The target is a putative pre-16S rRNA nuclease from Bacteria candidate phyla.

Target sequence: MSSSNILALDVGEVRVGVARANNIARIAEPLSTLEVSETIYDDIKSLVEQHDCAVVVVGLPRNMRGEETAQSVRIRAFVGELKQALAVPIVFQDESLTSVKAEQSLQQRKTGYNKGDVDALAAVYILEDYLATSESK

Starting binder sequence: SPLEIMAAAYARFEANAERQLARIERRRAEGGDPEEVDQMERITRELRVSTKRRYRRRRREELRRRRRERAAA

Backbone model:
């Protein structure tokens, strides 16, 4: 089995939280947080290359009924642009809106200026869900 | 706080690493391919070491930053 990495993104309007897992060890860990700017797609491409990633996982929020939200529409548009920059596939991971976003909100209020660590941790949760789902074949 | 978030992330990582090492040992006991199982263990243990080192470095940097902020106040 070839060793490669899986990169996960928690795409926000201002920042993108990033997590990574090795496909063999399958342990998600926070990697970094990127500022959204005109270079965001190239910044993500650089991380994919630097960490030898074979796939990028993007969290896709939904309501309790599995319906699109304004946030999920925005994320799909973001991924549309990102696909043009990347040479590896991008996969969506449906996420519980109530668990991930509620935790991010609470931690942001409690931590103030360290929002980057919160965003990277949210990406870890996305990646853990992906790893759990992909193992049950 | 930033220190609490970092500690929680590291604790979660460590718990996951222990579970993964237990899974690897079960696969070995069940007759898994020795080369694959050895690779899984090696990569997992190396990641554990590097993650602990990175966590300790980040914690030191945050403590230094707080000290500088208090000294500048």
């Amino acid at each position: 089995m070839s060793s490669s990495n899986i990169l996960a993104l928690d795409v926000g309007e201002v920042r993108v939280g990033v997590a990574r897992a090795n496909n063999i060890a399958r342990i998600a860990e926070p990697l970094s947080t990127l500022e959204v700017s005109e270079t965001i797609y190239d910044d993500i491409k650089s991380l994919v290359e630097q960490h030898d990633c074979a796939v990028v996982v993007v969290g896709l929020p939904r309501n309790m009924r599995g319906e699109e939200t304004a946030q999920s529409v925005r994320i799909r548009a973001f991924v549309g642009e990102l696909k043009q920059a990347l040479a590896v596939p991008i996969v969506f991971q449906d996420e519980s809106l109530t668990s991930v976003k509620a935790e991010q909100s609470l931690q942001q209020r409690k931590t103030g200026y360290n929002k980057g660590d919160v965003d990277a941790l949210a990406a870890v949760y996305i990646l853990e869900d992906y790893l759990a789902t992909s193992e049950s074949k | 706080s930033p220190l609490e978030i970092m500690a929680a992330a590291y604790a979660r990582f460590e718990a996951n690493a222990e579970r993964q090492l237990a899974r690897i040992e079960r696969r070995r006991a069940e007759g898994g391919d020795p080369e694959e199982v050895d690779q899984m263990e090696r990569i997992t243990r190396e990641l554990r070491v590097s993650t602990k080192r990175r966590y300790r470095r980040r914690r030191r940097e945050e403590l230094r930053r707080r000290r500088r902020e208090r000294a500048a106040a």

Every structure and outcome described here was computed, and none was measured at the bench.

## Mutant 1: I43Q

The first replacement put a polar glutamine at Ile43, in the binder's second helix. The starting design had no reliable placement on the target, so the isoleucine had no assignable partners. The mutant ranked worse. Its placement was also uncertain, leaving no contacts to explain the result.

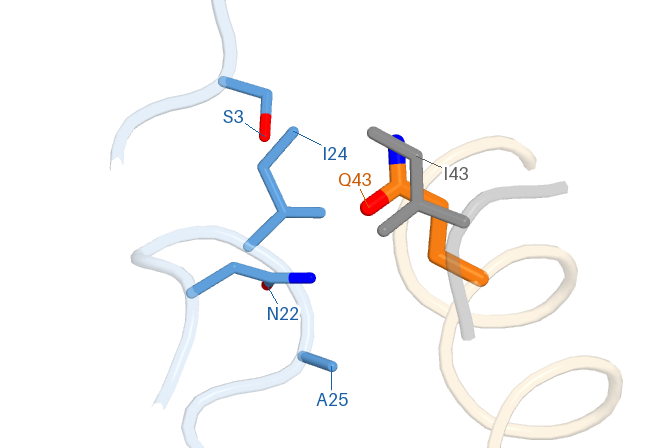
I43Q near target Asn22, Ile24 and Ala25, with the old side chain gray, the new one orange and target residues blue. Each close-up shows one of several predicted models, with close polar atoms joined by dashes; the description keeps to bonds found in a majority of the models.

## Mutant 2: I43L

Leucine at the same position kept the size and hydrophobicity of Ile43 but moved its branch farther from the backbone. This mutant underperformed the starting design in silico. The binding mode remained unresolved, but hydrophobicity alone did not seem to be enough here.

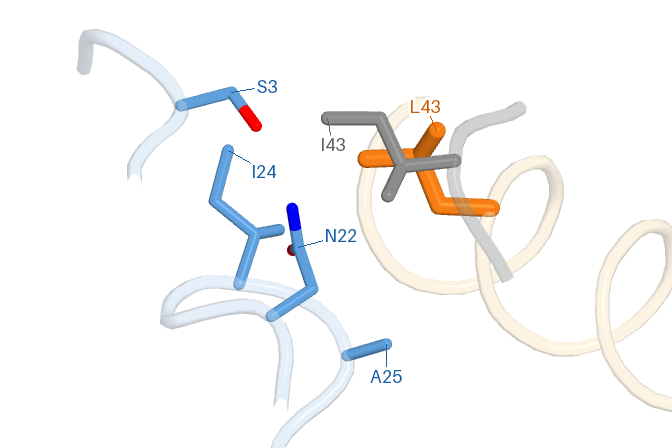
I43L beside target Ser3, Asn22, Ile24 and Ala25.

## Mutant 3: N16M

In the binder's first helix, Asn16, whose partners were likewise unknown, became a flexible, nonpolar methionine. The replacement was predicted to be deleterious. With neither design docked convincingly, the cause could not be traced.

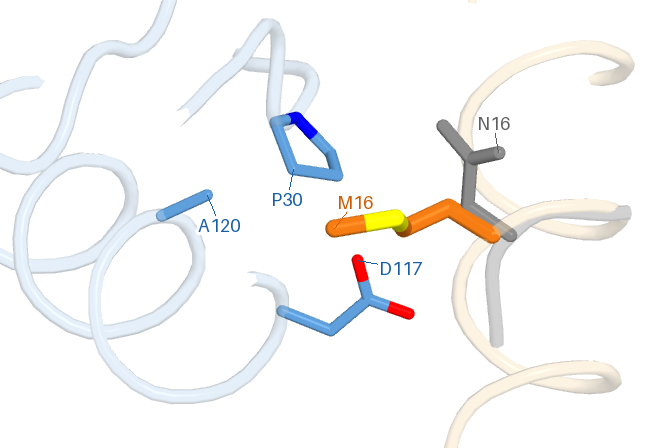
N16M with target Pro30, Asp117 and Ala120, the old binder laid onto the new pose.

## Mutant 4: I43V

Valine shortened binder Ile43, still without known contacts, by one carbon while keeping its branch next to the backbone. Predicted binding was improved, and this became the working design. The binder now had a credible placement, with Val43 against Ile24 in a target loop. Since glutamine, leucine and isoleucine all fared worse, a compact hydrophobic side chain probably let the helix approach this loop more closely.

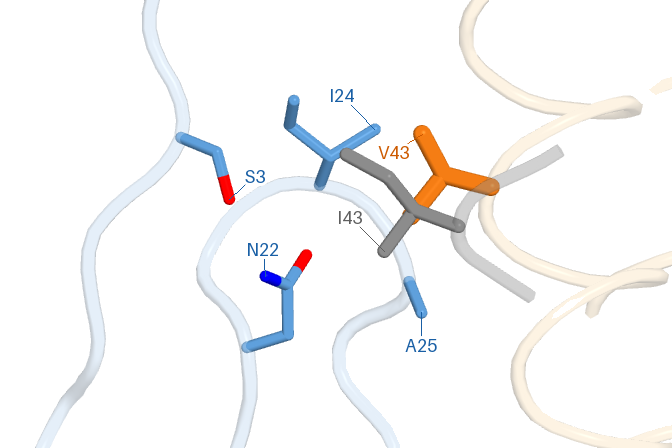
I43V alongside target Asn22, Ile24 and Ala25.

## Mutant 5: E36Y

Binder Glu36, in the second helix, only grazed target Met1 before it was exchanged for tyrosine. The mutant ranked worse than the working design, and its placement became uncertain. So marginal a contact hardly explained this, though the ring's bulk or the lost charge may have mattered.

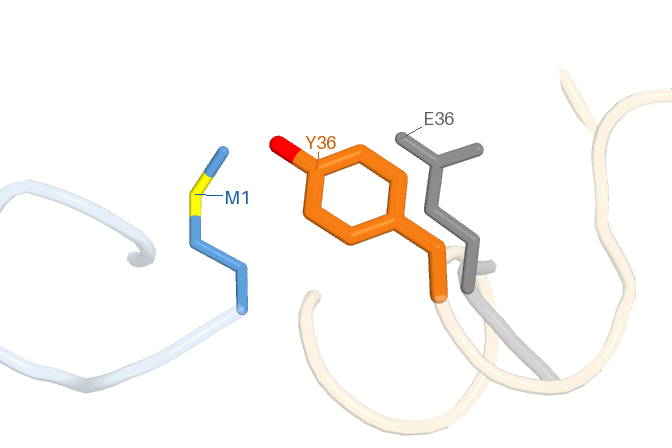
E36Y near target Met1.

## Mutant 6: F13Y

Phe13, in the binder's first helix, lay against target Ile27 and Glu29, and tyrosine added a hydroxyl to its ring. The replacement was predicted to strengthen binding greatly and was carried forward.

Tyr13 kept the same partners, but contacts shifted elsewhere. Binder Gln20 now met target Ile27, binder Met40 met target Ile24, and binder Leu47 moved from target Ile27 to Asn22. No hydrogen bond from the hydroxyl was evident, so the gain may have come from a better seating of both helices around the loop.

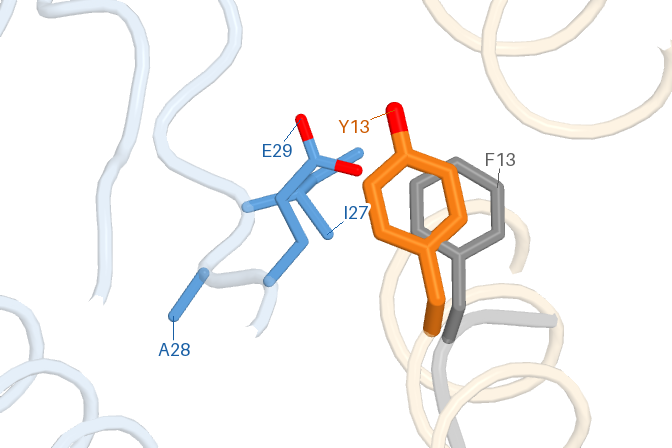
F13Y with target Ile27, Ala28 and Glu29.

## Mutant 7: T44F

Thr44, in the binder's second helix, lightly brushed target Ala25 and Ile27. Replacing it with phenylalanine was predicted to be strongly deleterious. The complex lost its defined arrangement, suggesting that the space beside the loop could take a small residue but not a ring.

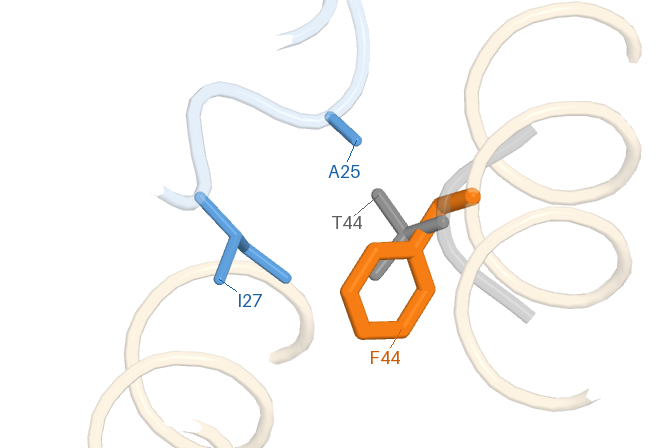
T44F next to target Ala25 and Ile27.

## Mutant 8: Q20F

Phenylalanine next replaced Gln20 in the binder's first helix, which hydrogen-bonded to the backbone of target Ala25 and rested against Ala25 and Ile27. Predicted binding was sharply reduced. The ring touched both residues and target Ile24 as well, but could not form the hydrogen bond. Extra nonpolar contact apparently did not make up for leaving a backbone group without its partner.

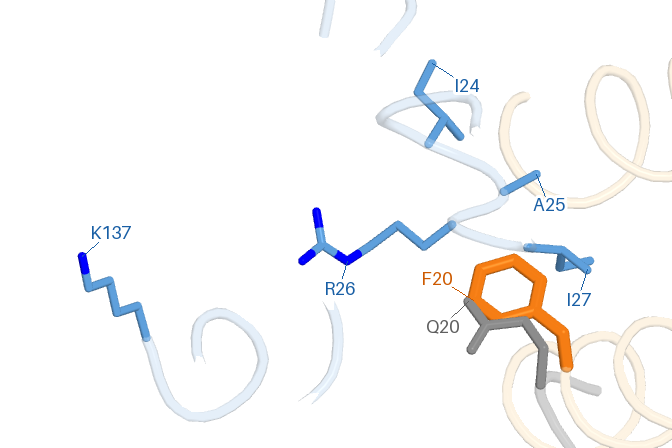
Q20F among target Ile24, Ala25, Arg26 and Ile27.

## Mutant 9: Q39W

Gln39, in the binder's second helix, made a hydrogen bond to the backbone of target Met1 and leaned on target Ile24. With tryptophan in its place, the mutant ranked far worse. It could no longer be positioned reliably, perhaps because the large, rigid indole could not reproduce the slender amide's hydrogen bond and fit.

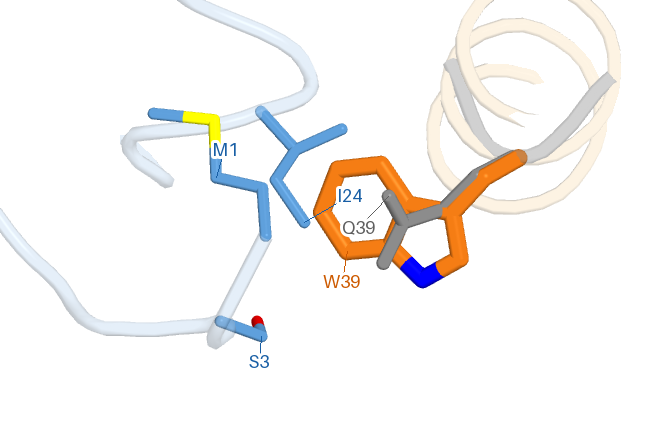
Q39W near target Met1, Ser3 and Ile24, the mutant laid onto the earlier design's pose.

## Mutant 10: E4D

Glu4, near the start of the binder's first helix and without a persistent target contact, was shortened to aspartate. The replacement was predicted to be neutral and was not kept. Asp4 found no lasting partner either, as might be expected for a conservative change outside the interface.

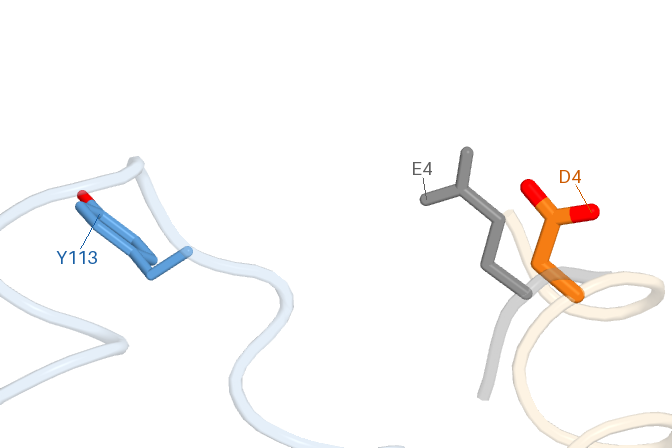
E4D in the vicinity of target Tyr113.

## Mutant 11: Y13S

Serine retained a hydroxyl at binder position 13 but removed the ring that lay against target Ile27 and Glu29. This mutant underperformed the working design in silico by a wide margin, and its docking became uncertain. Taken with the phenylalanine result, this suggested that the hydroxyl helped only when carried on a ring that supplied reach and packing surface.

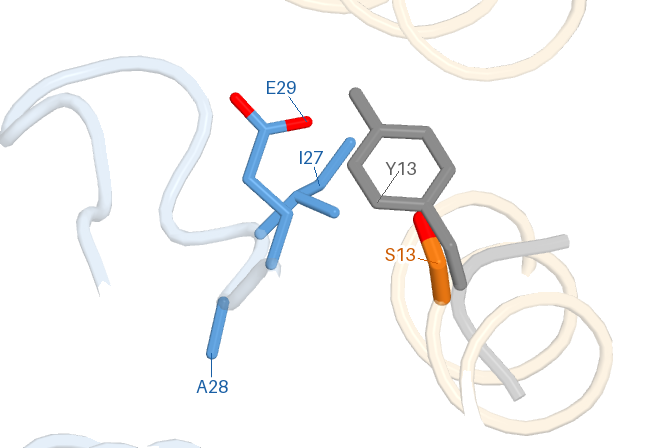
Y13S facing target Ile27, Ala28 and Glu29.

## Mutant 12: R27F

Binder Arg27, late in the first helix, had no stable partner on the target and was changed to phenylalanine. Predicted binding was essentially unchanged, so arginine stayed. The ring also made no consistent contact, which probably explained why so drastic a chemical change mattered so little.

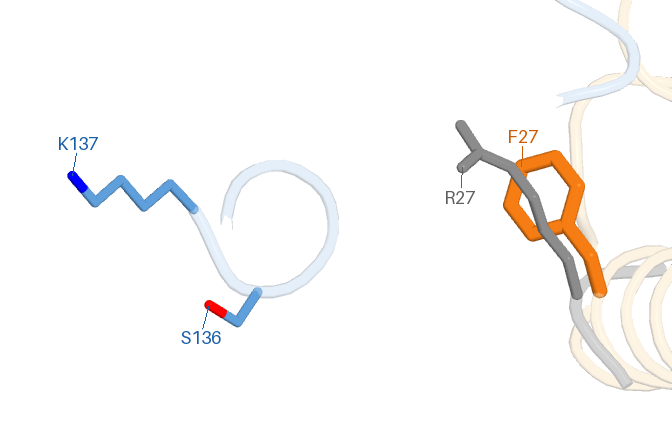
R27F with target Ser136 and Lys137.

## Mutant 13: L47E

Leu47, in the binder's second helix, sat against Asn22 on a target strand, and glutamate introduced a negative charge there. The mutant outperformed the working design in silico and took its place.

Glu47 formed a salt bridge with target Arg20 while touching Asn22 and Ala25. Binder Tyr13 gained contact with target Ala28 and binder Thr51 with target Glu29, although binder Arg12 lost some packing against target Glu128. The new charge pair likely outweighed any repulsion between Glu47 and the nearby target Glu29.

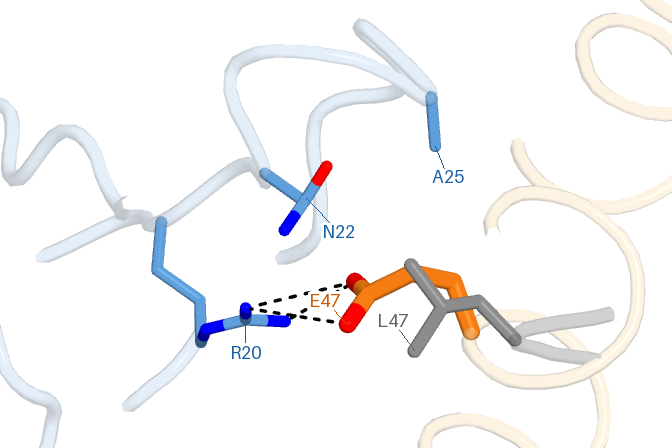
L47E beside target Arg20, Asn22 and Ala25.

## Mutant 14: R54Y

Farther along that helix, binder Arg54 formed a salt bridge with target Glu29 while lying near the similarly charged target Arg20. Tyrosine here was predicted to weaken binding severely.

Tyr54 held no lasting contact, and binder Ala9, Tyr13 and Thr51 lost their packing against target Pro30, Ala28 and Glu29, respectively. New contacts elsewhere, including binder Arg23 with target Glu135, did not compensate. The salt bridge had probably been holding this stretch of the target against the binder.

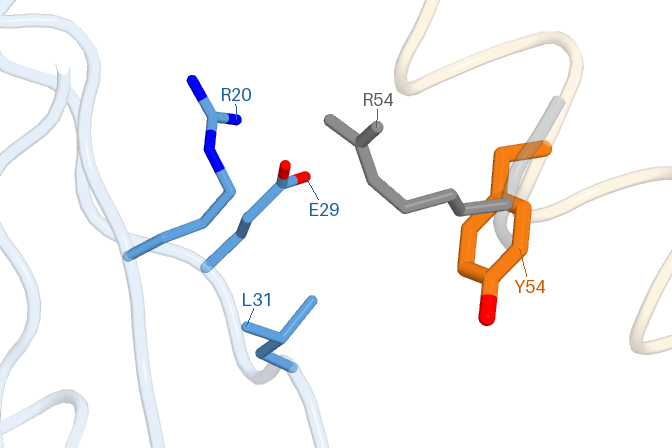
R54Y near target Arg20, Glu29 and Leu31.

## Mutant 15: T51F

Thr51, in the binder's second helix, both touched target Glu29 and hydrogen-bonded to it. A phenylalanine mutant ranked about the same and was set aside. The ring kept the contact without the hydrogen bond, so either that bond contributed little or the larger surface offset its loss.

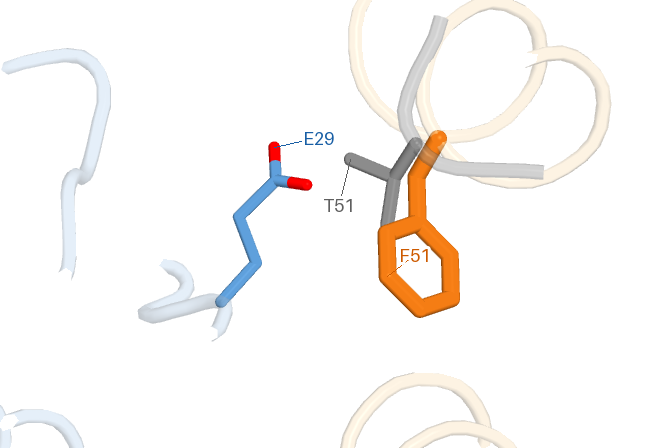
T51F next to target Glu29.

## Mutant 16: I5L

Binder Ile5, early in the first helix, nestled against target Tyr113 and Asp117 and was replaced by its isomer leucine. Predicted binding did not change appreciably, and isoleucine was retained. Leu5 reached the same residues, suggesting that this patch was indifferent to where the side chain branched.

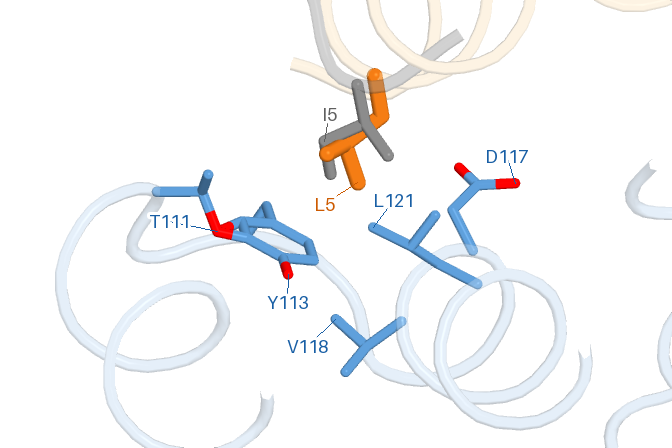
I5L among target Tyr113, Asp117, Val118 and Leu121.

## Mutant 17: R54K

Lysine was tried in place of binder Arg54, the salt-bridge partner of target Glu29. This replacement was predicted to be neutral, leaving the working design as it was. Lys54 preserved the bridge and remained close to target Arg20, while binder Gln20 added packing against target Ala25. Set beside the tyrosine result, this implied that positive charge mattered more than arginine's particular shape.

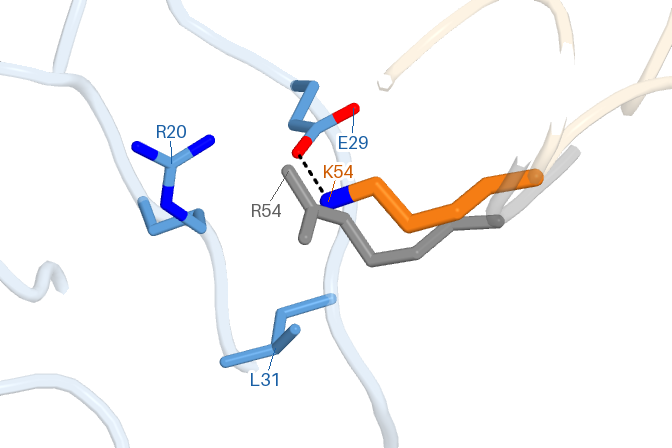
R54K with target Arg20, Glu29 and Leu31.

## Mutant 18: A17S

Ala17, in the binder's first helix, just skimmed target Ile27 and was changed to serine. The mutant ranked neither clearly better nor worse and was not adopted. Ser17 made the same faint contact, presumably because the added hydroxyl was small enough to disturb nothing.

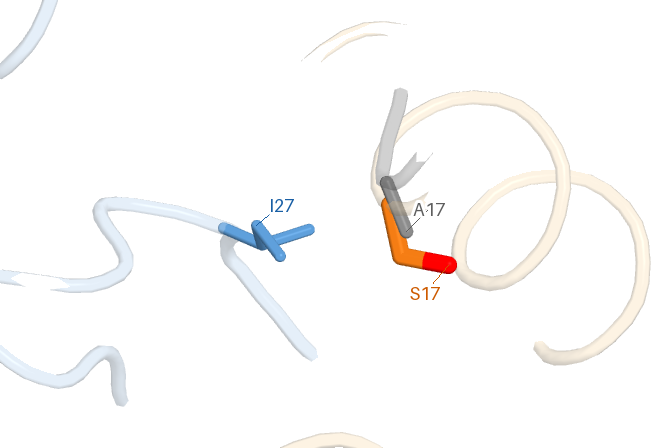
A17S near target Ile27.

## Mutant 19: N16P

Proline replaced binder Asn16, which in the working design hydrogen-bonded to Glu128 on a target helix. Predicted binding was greatly reduced.

Pro16 lost that bond and only brushed target Arg26. Binder Gln20 switched its backbone hydrogen bond from target Ala25 to Ile24, and binder Tyr13 lost contact with target Ala28. Proline lacks the backbone NH that a helix relies on, so distortion of the first helix may have compounded the loss.

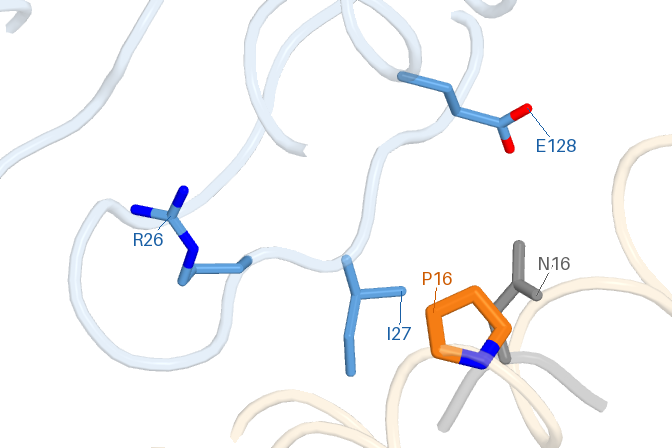
N16P with target Arg26, Ile27 and Glu128.

## The final design

The best design was mutant 13, carrying I43V+F13Y+L47E. It ranked far better than the starting design, and its interface was predicted with confidence.

Final binder sequence: SPLEIMAAAYARYEANAERQLARIERRRAEGGDPEEVDQMERVTREERVSTKRRYRRRRREELRRRRRERAAA

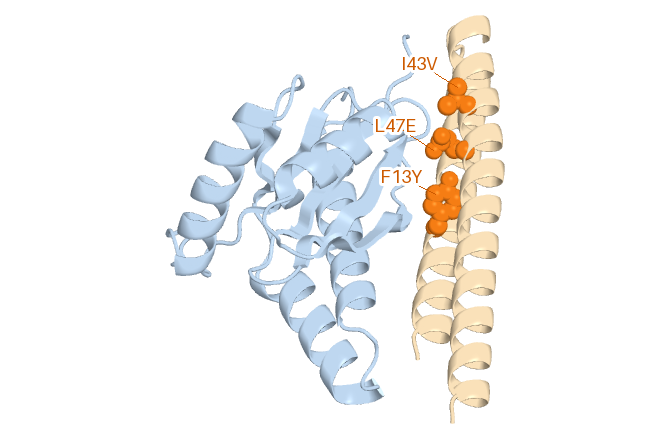
The final complex, with the target pale blue, the binder pale orange and side chains that differ from the start as orange spheres.

## What the target wants from a binder

The predictions favored two helices engaging the target from Arg20 to Pro30. Around the loop holding target Ile24, Ala25 and Ile27, they favored tyrosine at binder position 13, a compact valine at 43 and glutamines at 20 and 39 to hydrogen-bond with the target backbone. On the neighboring strands, they favored complementary charges: glutamate at binder position 47 for target Arg20, and arginine or lysine at 54 for target Glu29.

Binder Asn16 and Arg12 paired with target Glu128, and either isoleucine or leucine at 5 suited target Tyr113. Binder Ala9 and Met40 added packing but, like Arg12, were never varied. Positions 4, 17, 27 and 51 tolerated the replacements tried.

The predictions argued against aromatic side chains at binder positions 20, 36, 39, 44 and 54, leucine or glutamine at 43, methionine or proline at 16, and removal of the ring at 13. Overall, they favored close fit and matched polar partners over added hydrophobic bulk.